The target is a DUF4259 domain-containing protein from Streptomyces.

Target sequence: MRSSSRGRVHSPSLTTTPTTRETAMLSTAEILRRTAGAISFFGLHTGEQFAASDSDALDVCAAIYLVAESGMLPAEFKTDENVSLAIIGASAPAMAAIRTLSGSLITPAPYTEIAPGLEIPDYIEHVSHWATTKHMFADRPPAVSEVIGALHRAAQAADALTALPRQTERSAA

Starting nanobody, numbered sequentially rather than by an antibody scheme: QLQLVESGGGLVQAGGSMRLSCAASRNIDNYIVGWHRQAPGKQRELVAKIFFDLTSYADSVKGRFTISRDNTKNTVYLQMNSLKVEDTAVYYCAAGPGYNNLQYWGQGTQVTVSS

Predicted structure:
């Protein structure tokens, strides 16, 4: 039995084994790092839809989804943007990574009205638009290397947050 | 430096099977690993590649070849089934940490498929 690591509450007499699952959950940082590799592996798609029809290339959010969901690539990513948005939006681990990348960009996420008087941030649109469009002060969309670099920087930010003590989880009592 | 050593090549009759191995001198869990081949007088071509659980194959080998990995042995495999004479080539293992940089190459192993 390994001795407890620093910061672990000493438990009376019960032996615990670290949980290793057959489908281990990737951290947000690891999802972002592997997404950079997945884009290098498949290519970056910047056209319509979330995946290329004539190659293996993927939109950034589709690549995040693929990594977060253990390599599943829905066929709708090639053919149906609205269904694709719903699929990506339903993945909690994909959305955590997308929000983290969105928060690391120099522009803020746009807001979408979903009901009268109710707006929510559109993180998928933020990331996909950033990766595929020329912004006001540039001659071209980001290069593939710049997208990969942004994913690595977002992963570093996610690692830094995990390493900090959890201040908001202190007892409020 | 990362070193890659291919093995498993040789002579096989058409319709047969063969498994190639690529042993790495250190951990390659987060590397892209690919098998390439070069027939005499031809350009080197990608055959298959793997990154974690993601795989990709050249159209000419889909359904016949399978790439896999054993991270406990730092080894990547290419299982080749239903071999054809046109699969005759030197097969190279290559690895790198990302796009544009399969920067480590093995010396190659000859595969000869006879009719």
């Amino acid at each position: 039995m390994r001795s407890s690591s620093r910061g672990r509450v000493h438990s009376p007499s019960l032996t615990t084994t670290p949980t290793t699952r057959e489908t281990a959950m990737l951290s947000t940082a690891e999802i972002l790092r592997r997404t950079a590799g997945a884009i290098s592996f498949f290519g970056l798609h910047t056209g319509e839809q979330f995946a290329a029809s004539d190659s293996d290339a993927l939109d950034v959010c589709a690549a995040i989804y693929l990594v977060a969901e253990s390599g599943m690539l829905p066929a709708e990513f090639k053919t149906d943007e609205n269904v694709s948005l719903a699929i990506i939006g339903a993945s909690a681990p994909a959305m955590a990574a997308i929000r983290t990348l969105s928060g690391s960009l120099i522009t803020p996420a746009p807001y979408t009205e979903i009901a009268p008087g109710l707006e929510i941030p559109d993180y998928i649109e933020h990331v996909s638009h950033w990766a595929t469009t020329k912004h006001m002060f540039a001659d071209r969309p980001p290069a593939v290397s710049e997208v990969i670099g942004a994913l690595h920087r977002a992963a570093q930010a996610a690692d830094a947050l995990t390493a900090l003590p959890r201040q908001t989880e202190r007892s409020a009592a | 430096q990362l070193q890659l050593v291919e093995s498993g090549g040789g002579l096989v009759q058409a319709g047969g099977s063969m498994r190639l191995s690529c042993a790495a001198s250190r951990n390659i869990d987060n590397y892209i690993v690919g098998w390439h081949r070069q027939a005499p007088g031809k350009q080197r071509e990608l055959v298959a590649k793997i990154f974690f659980d993601l795989t990709s194959y050249a159209d000419s080998v889909k359904g016949r070849f399978t790439i896999s990995r054993d991270n406990t042995k730092n080894t990547v495999y290419l299982q080749m089934n239903s071999l054809k004479v046109e699969d005759t080539a030197v097969y190279y293992c290559a690895a790198g940490p990302g796009y544009n940089n399969l920067q480590y190459w093995g010396q190659g192993t000859q595969v000869t498929v006879s009719s």

All structures and binding effects described here are computed predictions, not measurements.

## Variant 1: Y99V

Y99V, in the nanobody's CDR3 loop, is disfavored by the calculation. In the starting design, Y99 makes a backbone hydrogen bond to target S40, while valine lacks that bond and rests against target F41. Valine branches close to the main chain, so it may bend the loop in a way that costs more than the new hydrophobic contact returns. The starting design remains the baseline.

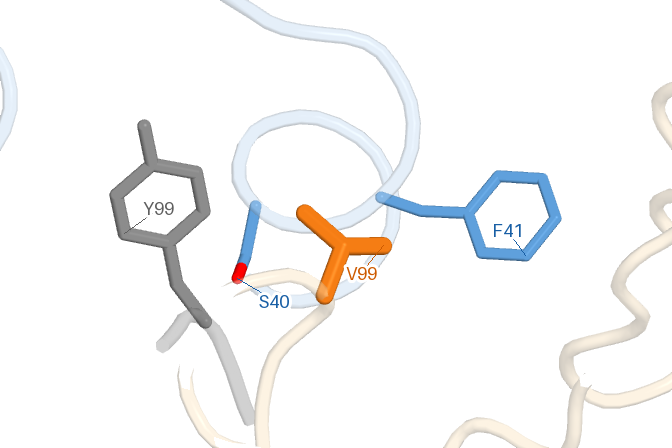
Y99V near target S40 and F41, with the old binder laid onto the new pose, the old side chain in gray, the new one in orange and target residues in blue. Dashes in these pictures mark polar contacts in a single prediction; a bond that most other predictions lack is treated as absent in the text.

## Variant 2: F51Y and L54F

The CDR2 mutations F51Y and L54F are together predicted to be advantageous. Y51 keeps the old ring's contacts with target R34, G37, A38 and F41, all in a helical stretch, and its hydroxyl adds a hydrogen bond to the backbone of R34. F54 touches target F41, F42 and L66, as leucine did, and also reaches V67.

The new bond and the broader hydrophobic cover could each help, and together they seem to outweigh the loss of binder Y99's bond to target S40. Both mutations enter the baseline.

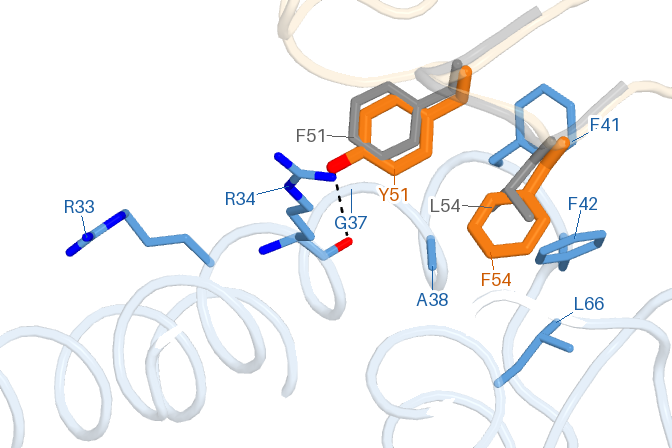
F51Y and L54F with target R34, G37, A38, F41, F42 and L66.

## Variant 3: Y51G and Y99N

Combining Y51G in CDR2 with Y99N in CDR3 is expected to hurt. Glycine gives up the tyrosine's packing and hydrogen bond, and only grazes target F41. N99 does more than Y99, which merely brushes target S40 in this baseline: it bonds to S40 backbone to backbone and lies against F41 and F42.

The binder also shifts. Its F52 moves from target R34 to G37 and S40, and its F54 gains target A38. Binder I32 leaves target S40, and binder S56 loses a hydrogen bond to target D56. The missing ring is a plausible cause, though the two mutations are not separated.

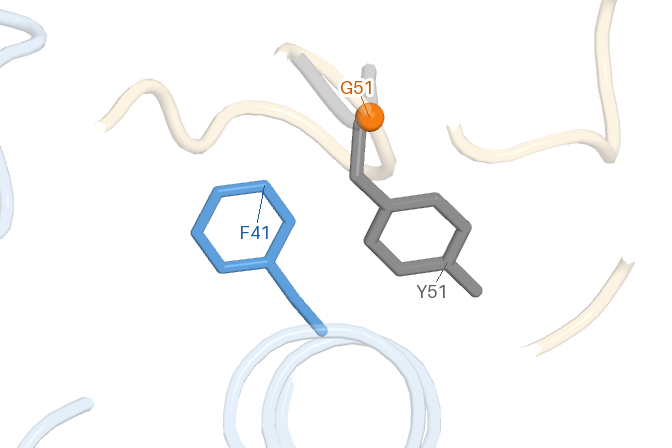
Y51G beside target F41, with the old binder laid onto the new pose.

## Variant 4: N30D

The calculation favors N30D, in CDR1. Neither residue makes a steady contact with the target, so contacts do not explain the gain. Aspartate is about the size of asparagine but carries a negative charge, which might affect loop shape or longer-range electrostatics. D30 joins Y51 and F54 in the baseline.

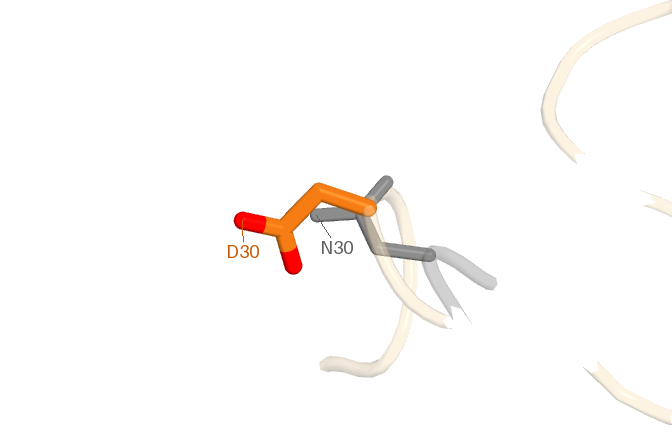
N30D, with no target residue close enough to be drawn.

## Variant 5: Y51D and G98R

Y51D in CDR2 and G98R in CDR3 are jointly predicted to be very damaging. The binder can no longer be placed reliably, so only the old contacts offer clues. Aspartate would put a charge where the tyrosine ring covers the nonpolar surface of target G37, A38 and F41. Arginine would need far more room than glycine, which sits just within reach of target S40. Either could be responsible, and neither is kept.

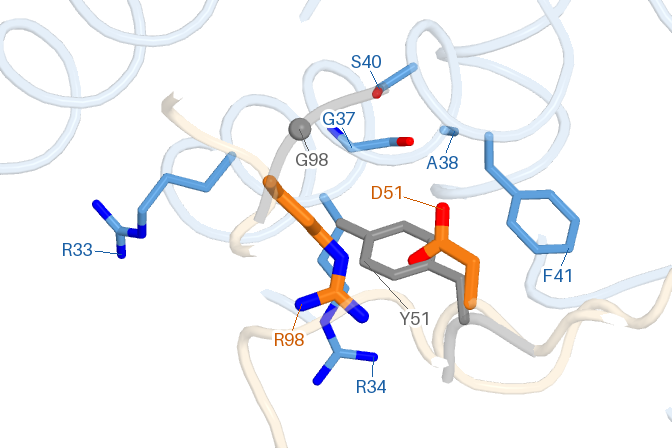
Y51D and G98R laid onto the earlier design's pose, near target R34, G37, A38, S40 and F41.

## Variant 6: I32L and S56D

The pair I32L in CDR1 and S56D in CDR2 is strongly disfavored by the calculation. I32 lies against target S40 and F41, whereas leucine keeps only F41. The binder's new D56 still touches F41, but sits close to the target's own D56, and the two negative charges probably repel. Binder F54 picks up target G71, apparently too little to compensate. The baseline stays as it is.

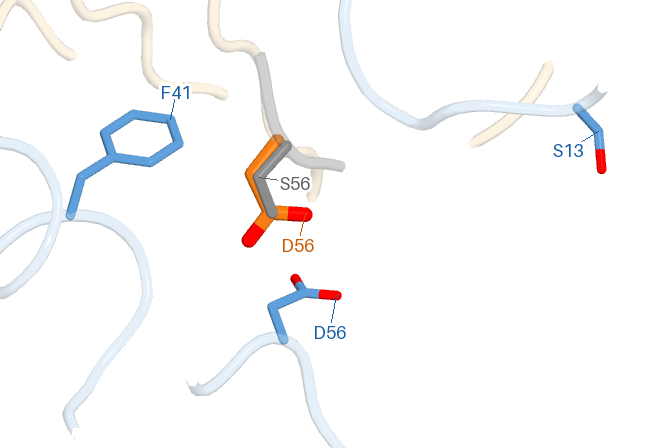
The binder's S56D mutation with target S13, F41 and D56.

## Variant 7: Y51W and F52Y

Enlarging neighboring CDR2 aromatics with Y51W and F52Y is expected to hurt badly. Tryptophan keeps the tyrosine's packing partners and adds target F42, but loses the hydrogen bond to the backbone of R34. Y52 stays against R34 and forms its own hydrogen bond to it.

The pose shifts, with binder G98 gaining a backbone hydrogen bond to target S40 and binder S56 leaving target F41. One reading is that the larger rings push the binder out of a better fit. For all its new contacts, the variant is dropped.

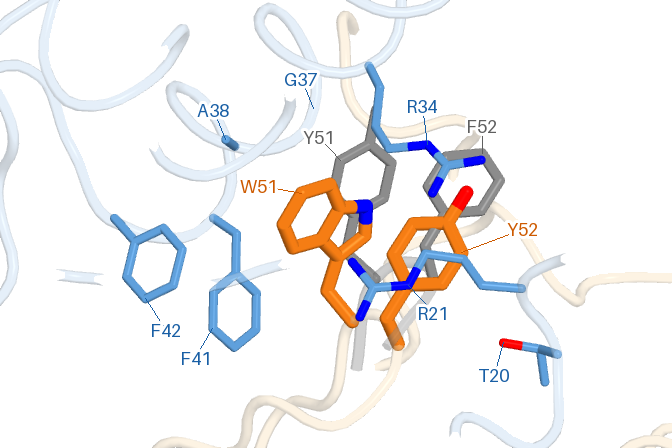
Y51W and F52Y among target residues including R34, G37, A38, F41 and F42.

## Variant 8: D53Y and F54Q

The calculation heavily disfavors D53Y with F54Q, both in CDR2, and settles on no dependable arrangement of the complex. In the baseline, D53 has no lasting target contact, while F54 sits in a hydrophobic patch formed by target F41, F42, L66 and V67. Polar glutamine is probably a poor match for that patch, although a bulky tyrosine next door could also disturb the loop. Both mutations are discarded.

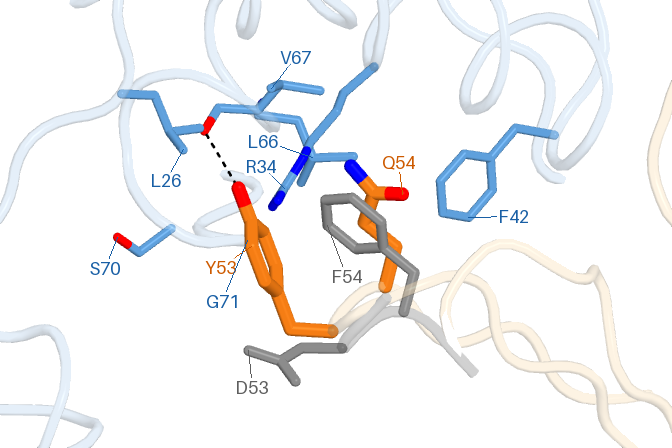
F54Q and D53Y with target residues including R34, F42, L66, V67 and G71.

## Variant 9: G98A and N101P

In CDR3, G98A together with N101P is expected to help. Where glycine only skims target S40, A98 makes a backbone hydrogen bond to it and nestles against target A36. P101 lightly touches S40, whereas N101 had no stable contact, and binder I32 gains target G37.

Alanine and proline both allow fewer backbone conformations than the residues they replace, so they may hold the loop in a shape that suits the helix. Neither can be credited alone, and both pass into the baseline.

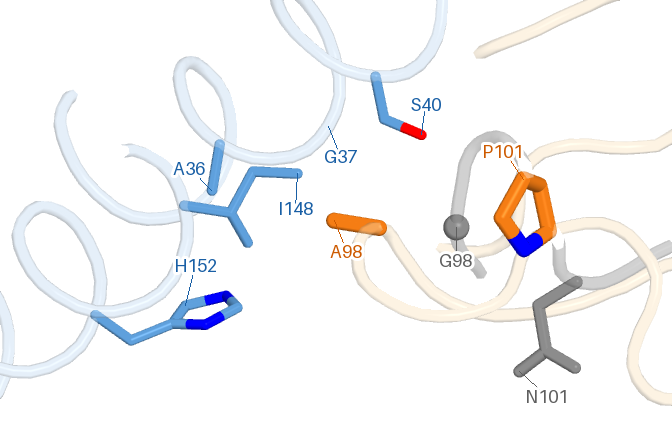
G98A and N101P with target A36, G37, S40, I148 and H152.

## Variant 10: I32L and F54M

I32L in CDR1, this time with F54M in CDR2, is predicted to be highly damaging. Leucine again touches only target F41, giving up G37 and S40. Methionine holds on to target F41, F42 and L66, but exchanges G71, which F54 reaches in this baseline, for A38.

As the binder shifts, its Y51 loses both its packing and its hydrogen bond with target R34, and its A98 slides from target A36 to G37. Both variants containing I32L fare very poorly, which suggests that isoleucine's shape matters, but each carries a second mutation. The baseline is unchanged.

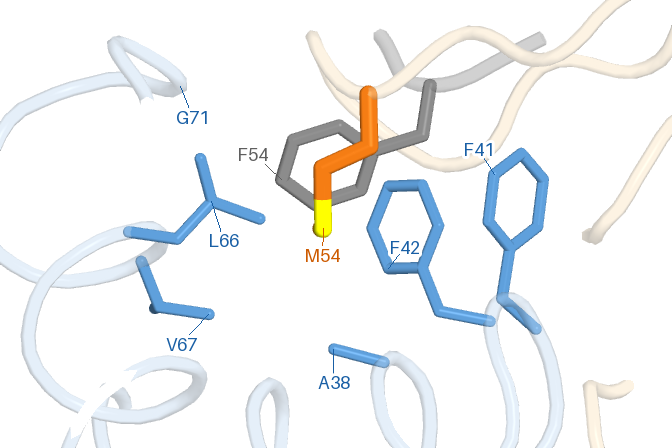
F54M with target A38, F41, F42, L66, V67 and G71.

## Variant 11: Y57W

Y57W, in CDR2, is predicted to be tolerated, with about the same outcome as the baseline. Y57 has no steady partner, and tryptophan makes only glancing contact with target P12 and S13. The pose shifts and binder D53 meets target T17. These peripheral contacts seem to add little, so Y57 stays.

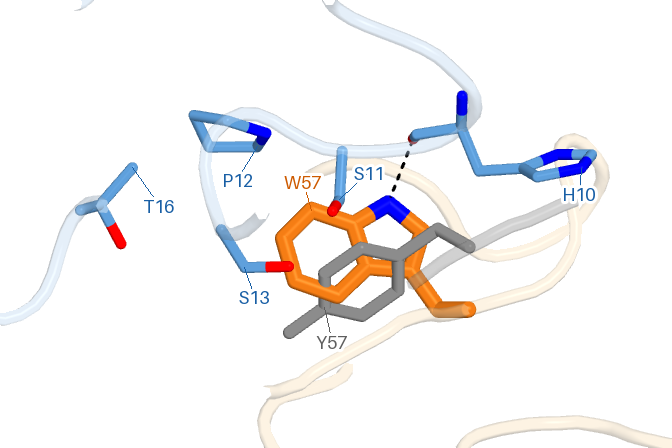
Y57W near target H10, S11, P12, S13 and T16.

## Variant 12: K49V

On its own, the CDR2 mutation K49V is expected to hurt severely. Lysine does two jobs at target F41: it lies against the residue and donates a hydrogen bond to its backbone. Valine is much shorter and has no side-chain donor, and with it the prediction finds no convincing placement for the binder. This suggests that lysine's reach, its polar tip or both are important, and K49 is retained.

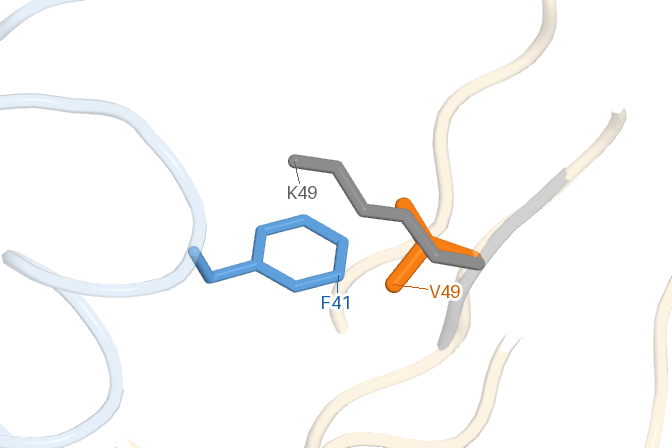
K49V laid onto the earlier design's pose, beside target F41.

## Variant 13: K49I and A98M

K49I in CDR2 plus A98M in CDR3 is sharply disfavored by the calculation. The binder adopts a different pose altogether. I49 meets target L118 instead of F41, and M98 leaves target A36 and S40 for T112, I120 and D122.

Losing the lysine could be enough to explain this, given K49V, though methionine may also be too long for the space alanine fills. Neither mutation is carried forward.

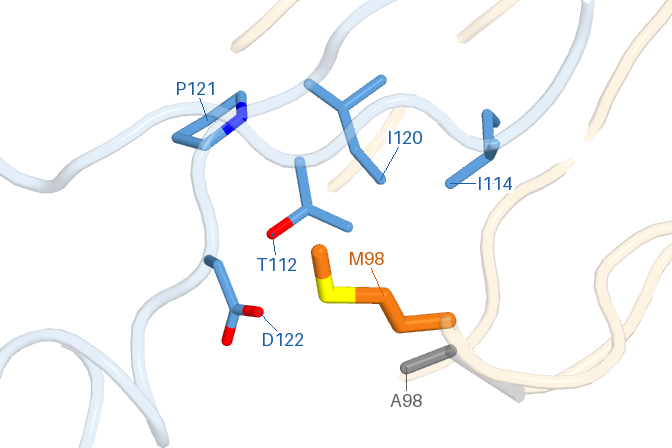
A98M with target T112, I114, I120, P121 and D122, the old binder laid onto the new pose.

## Variant 14: Y51M and Y57H

Y51M and Y57H, both in CDR2, are predicted to be damaging as a pair. Methionine still covers target G37, A38 and F41, but neither touches R34 nor bonds to its backbone. Position 57 has no consistent target contact before or after. The lost hold on R34 is therefore the likelier explanation, though it is not isolated here. The baseline keeps both tyrosines.

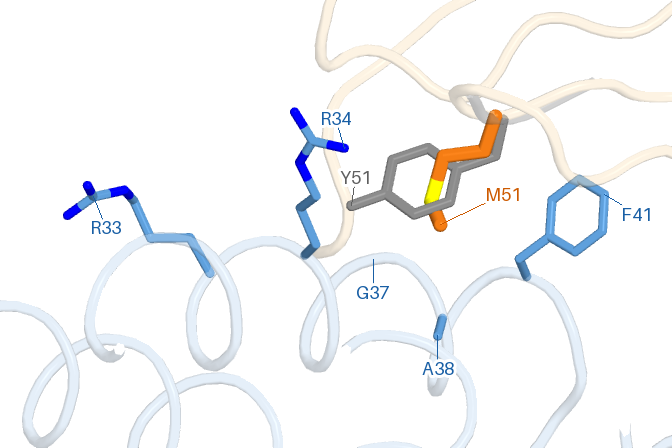
Y51M with target R33, R34, G37, A38 and F41.

## Variant 15: F52E and S56I

The calculation is roughly indifferent to F52E with S56I, both in CDR2. Glutamate stays against target R34, as phenylalanine did, and adds a salt bridge to it. Isoleucine extends the serine's contact with target F41 to F42 and D56. Elsewhere, binder A98 gains target I148 and binder I32 loses target G37.

A salt bridge must repay the cost of pulling water away from its charges, which may be why there is no net gain. The two mutations could also be offsetting each other. They are not adopted.

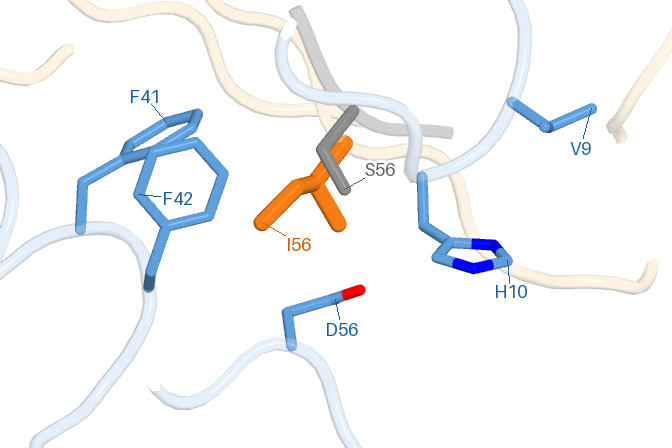
The binder's S56I mutation with target V9, H10, F41, F42 and D56.

## What this target wants

The best design is variant 9, which carries N30D, F51Y, L54F, G98A and N101P. The calculation favors it by a wide margin over the starting nanobody and predicts its interface with confidence.

Final sequence: QLQLVESGGGLVQAGGSMRLSCAASRNIDDYIVGWHRQAPGKQRELVAKIYFDFTSYADSVKGRFTISRDNTKNTVYLQMNSLKVEDTAVYYCAAGPAYNPLQYWGQGTQVTVSS

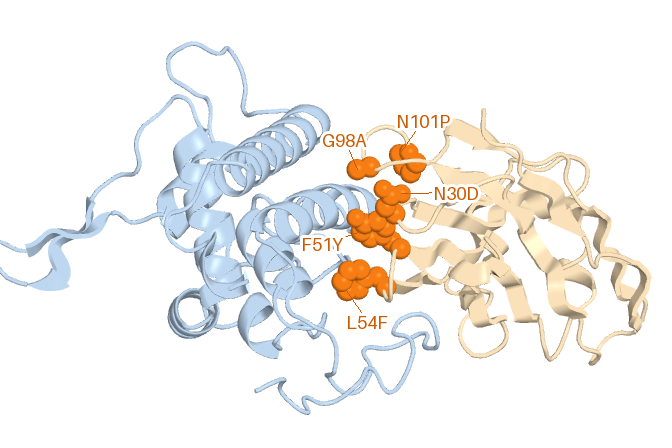
The whole final complex, with the target in pale blue, the binder in pale orange and the side chains that differ from the start as orange spheres.

The predictions favor a binder that surrounds target F41 and hydrogen-bonds to the helical stretch running from R34 to F41. CDR2 does most of this work. Position 49 calls for lysine, which reaches the backbone of F41. Position 51 does best with tyrosine, whose ring covers target G37 and A38 while its hydroxyl bonds to the backbone of R34. At position 54, phenylalanine suits the hydrophobic patch around target F42 and L66.

In the other loops, the favored design has isoleucine at 32 against target G37, S40 and F41, and a small alanine at 98 against target A36 and S40, paired with proline at 101. Aspartate at 30 is predicted to help without a steady contact. There appears to be some freedom at 57, and at 52 and 56 when changed together to glutamate and isoleucine.

The clearest thing to avoid is a branched hydrophobic residue in place of K49, and valine at 99 is also disfavored on its own. Paired mutations argue, less directly, against shrinking, charging or enlarging Y51, against glutamine or methionine at 54, leucine at 32 and long side chains at 98, and against a negative charge at binder position 56, next to the target's D56.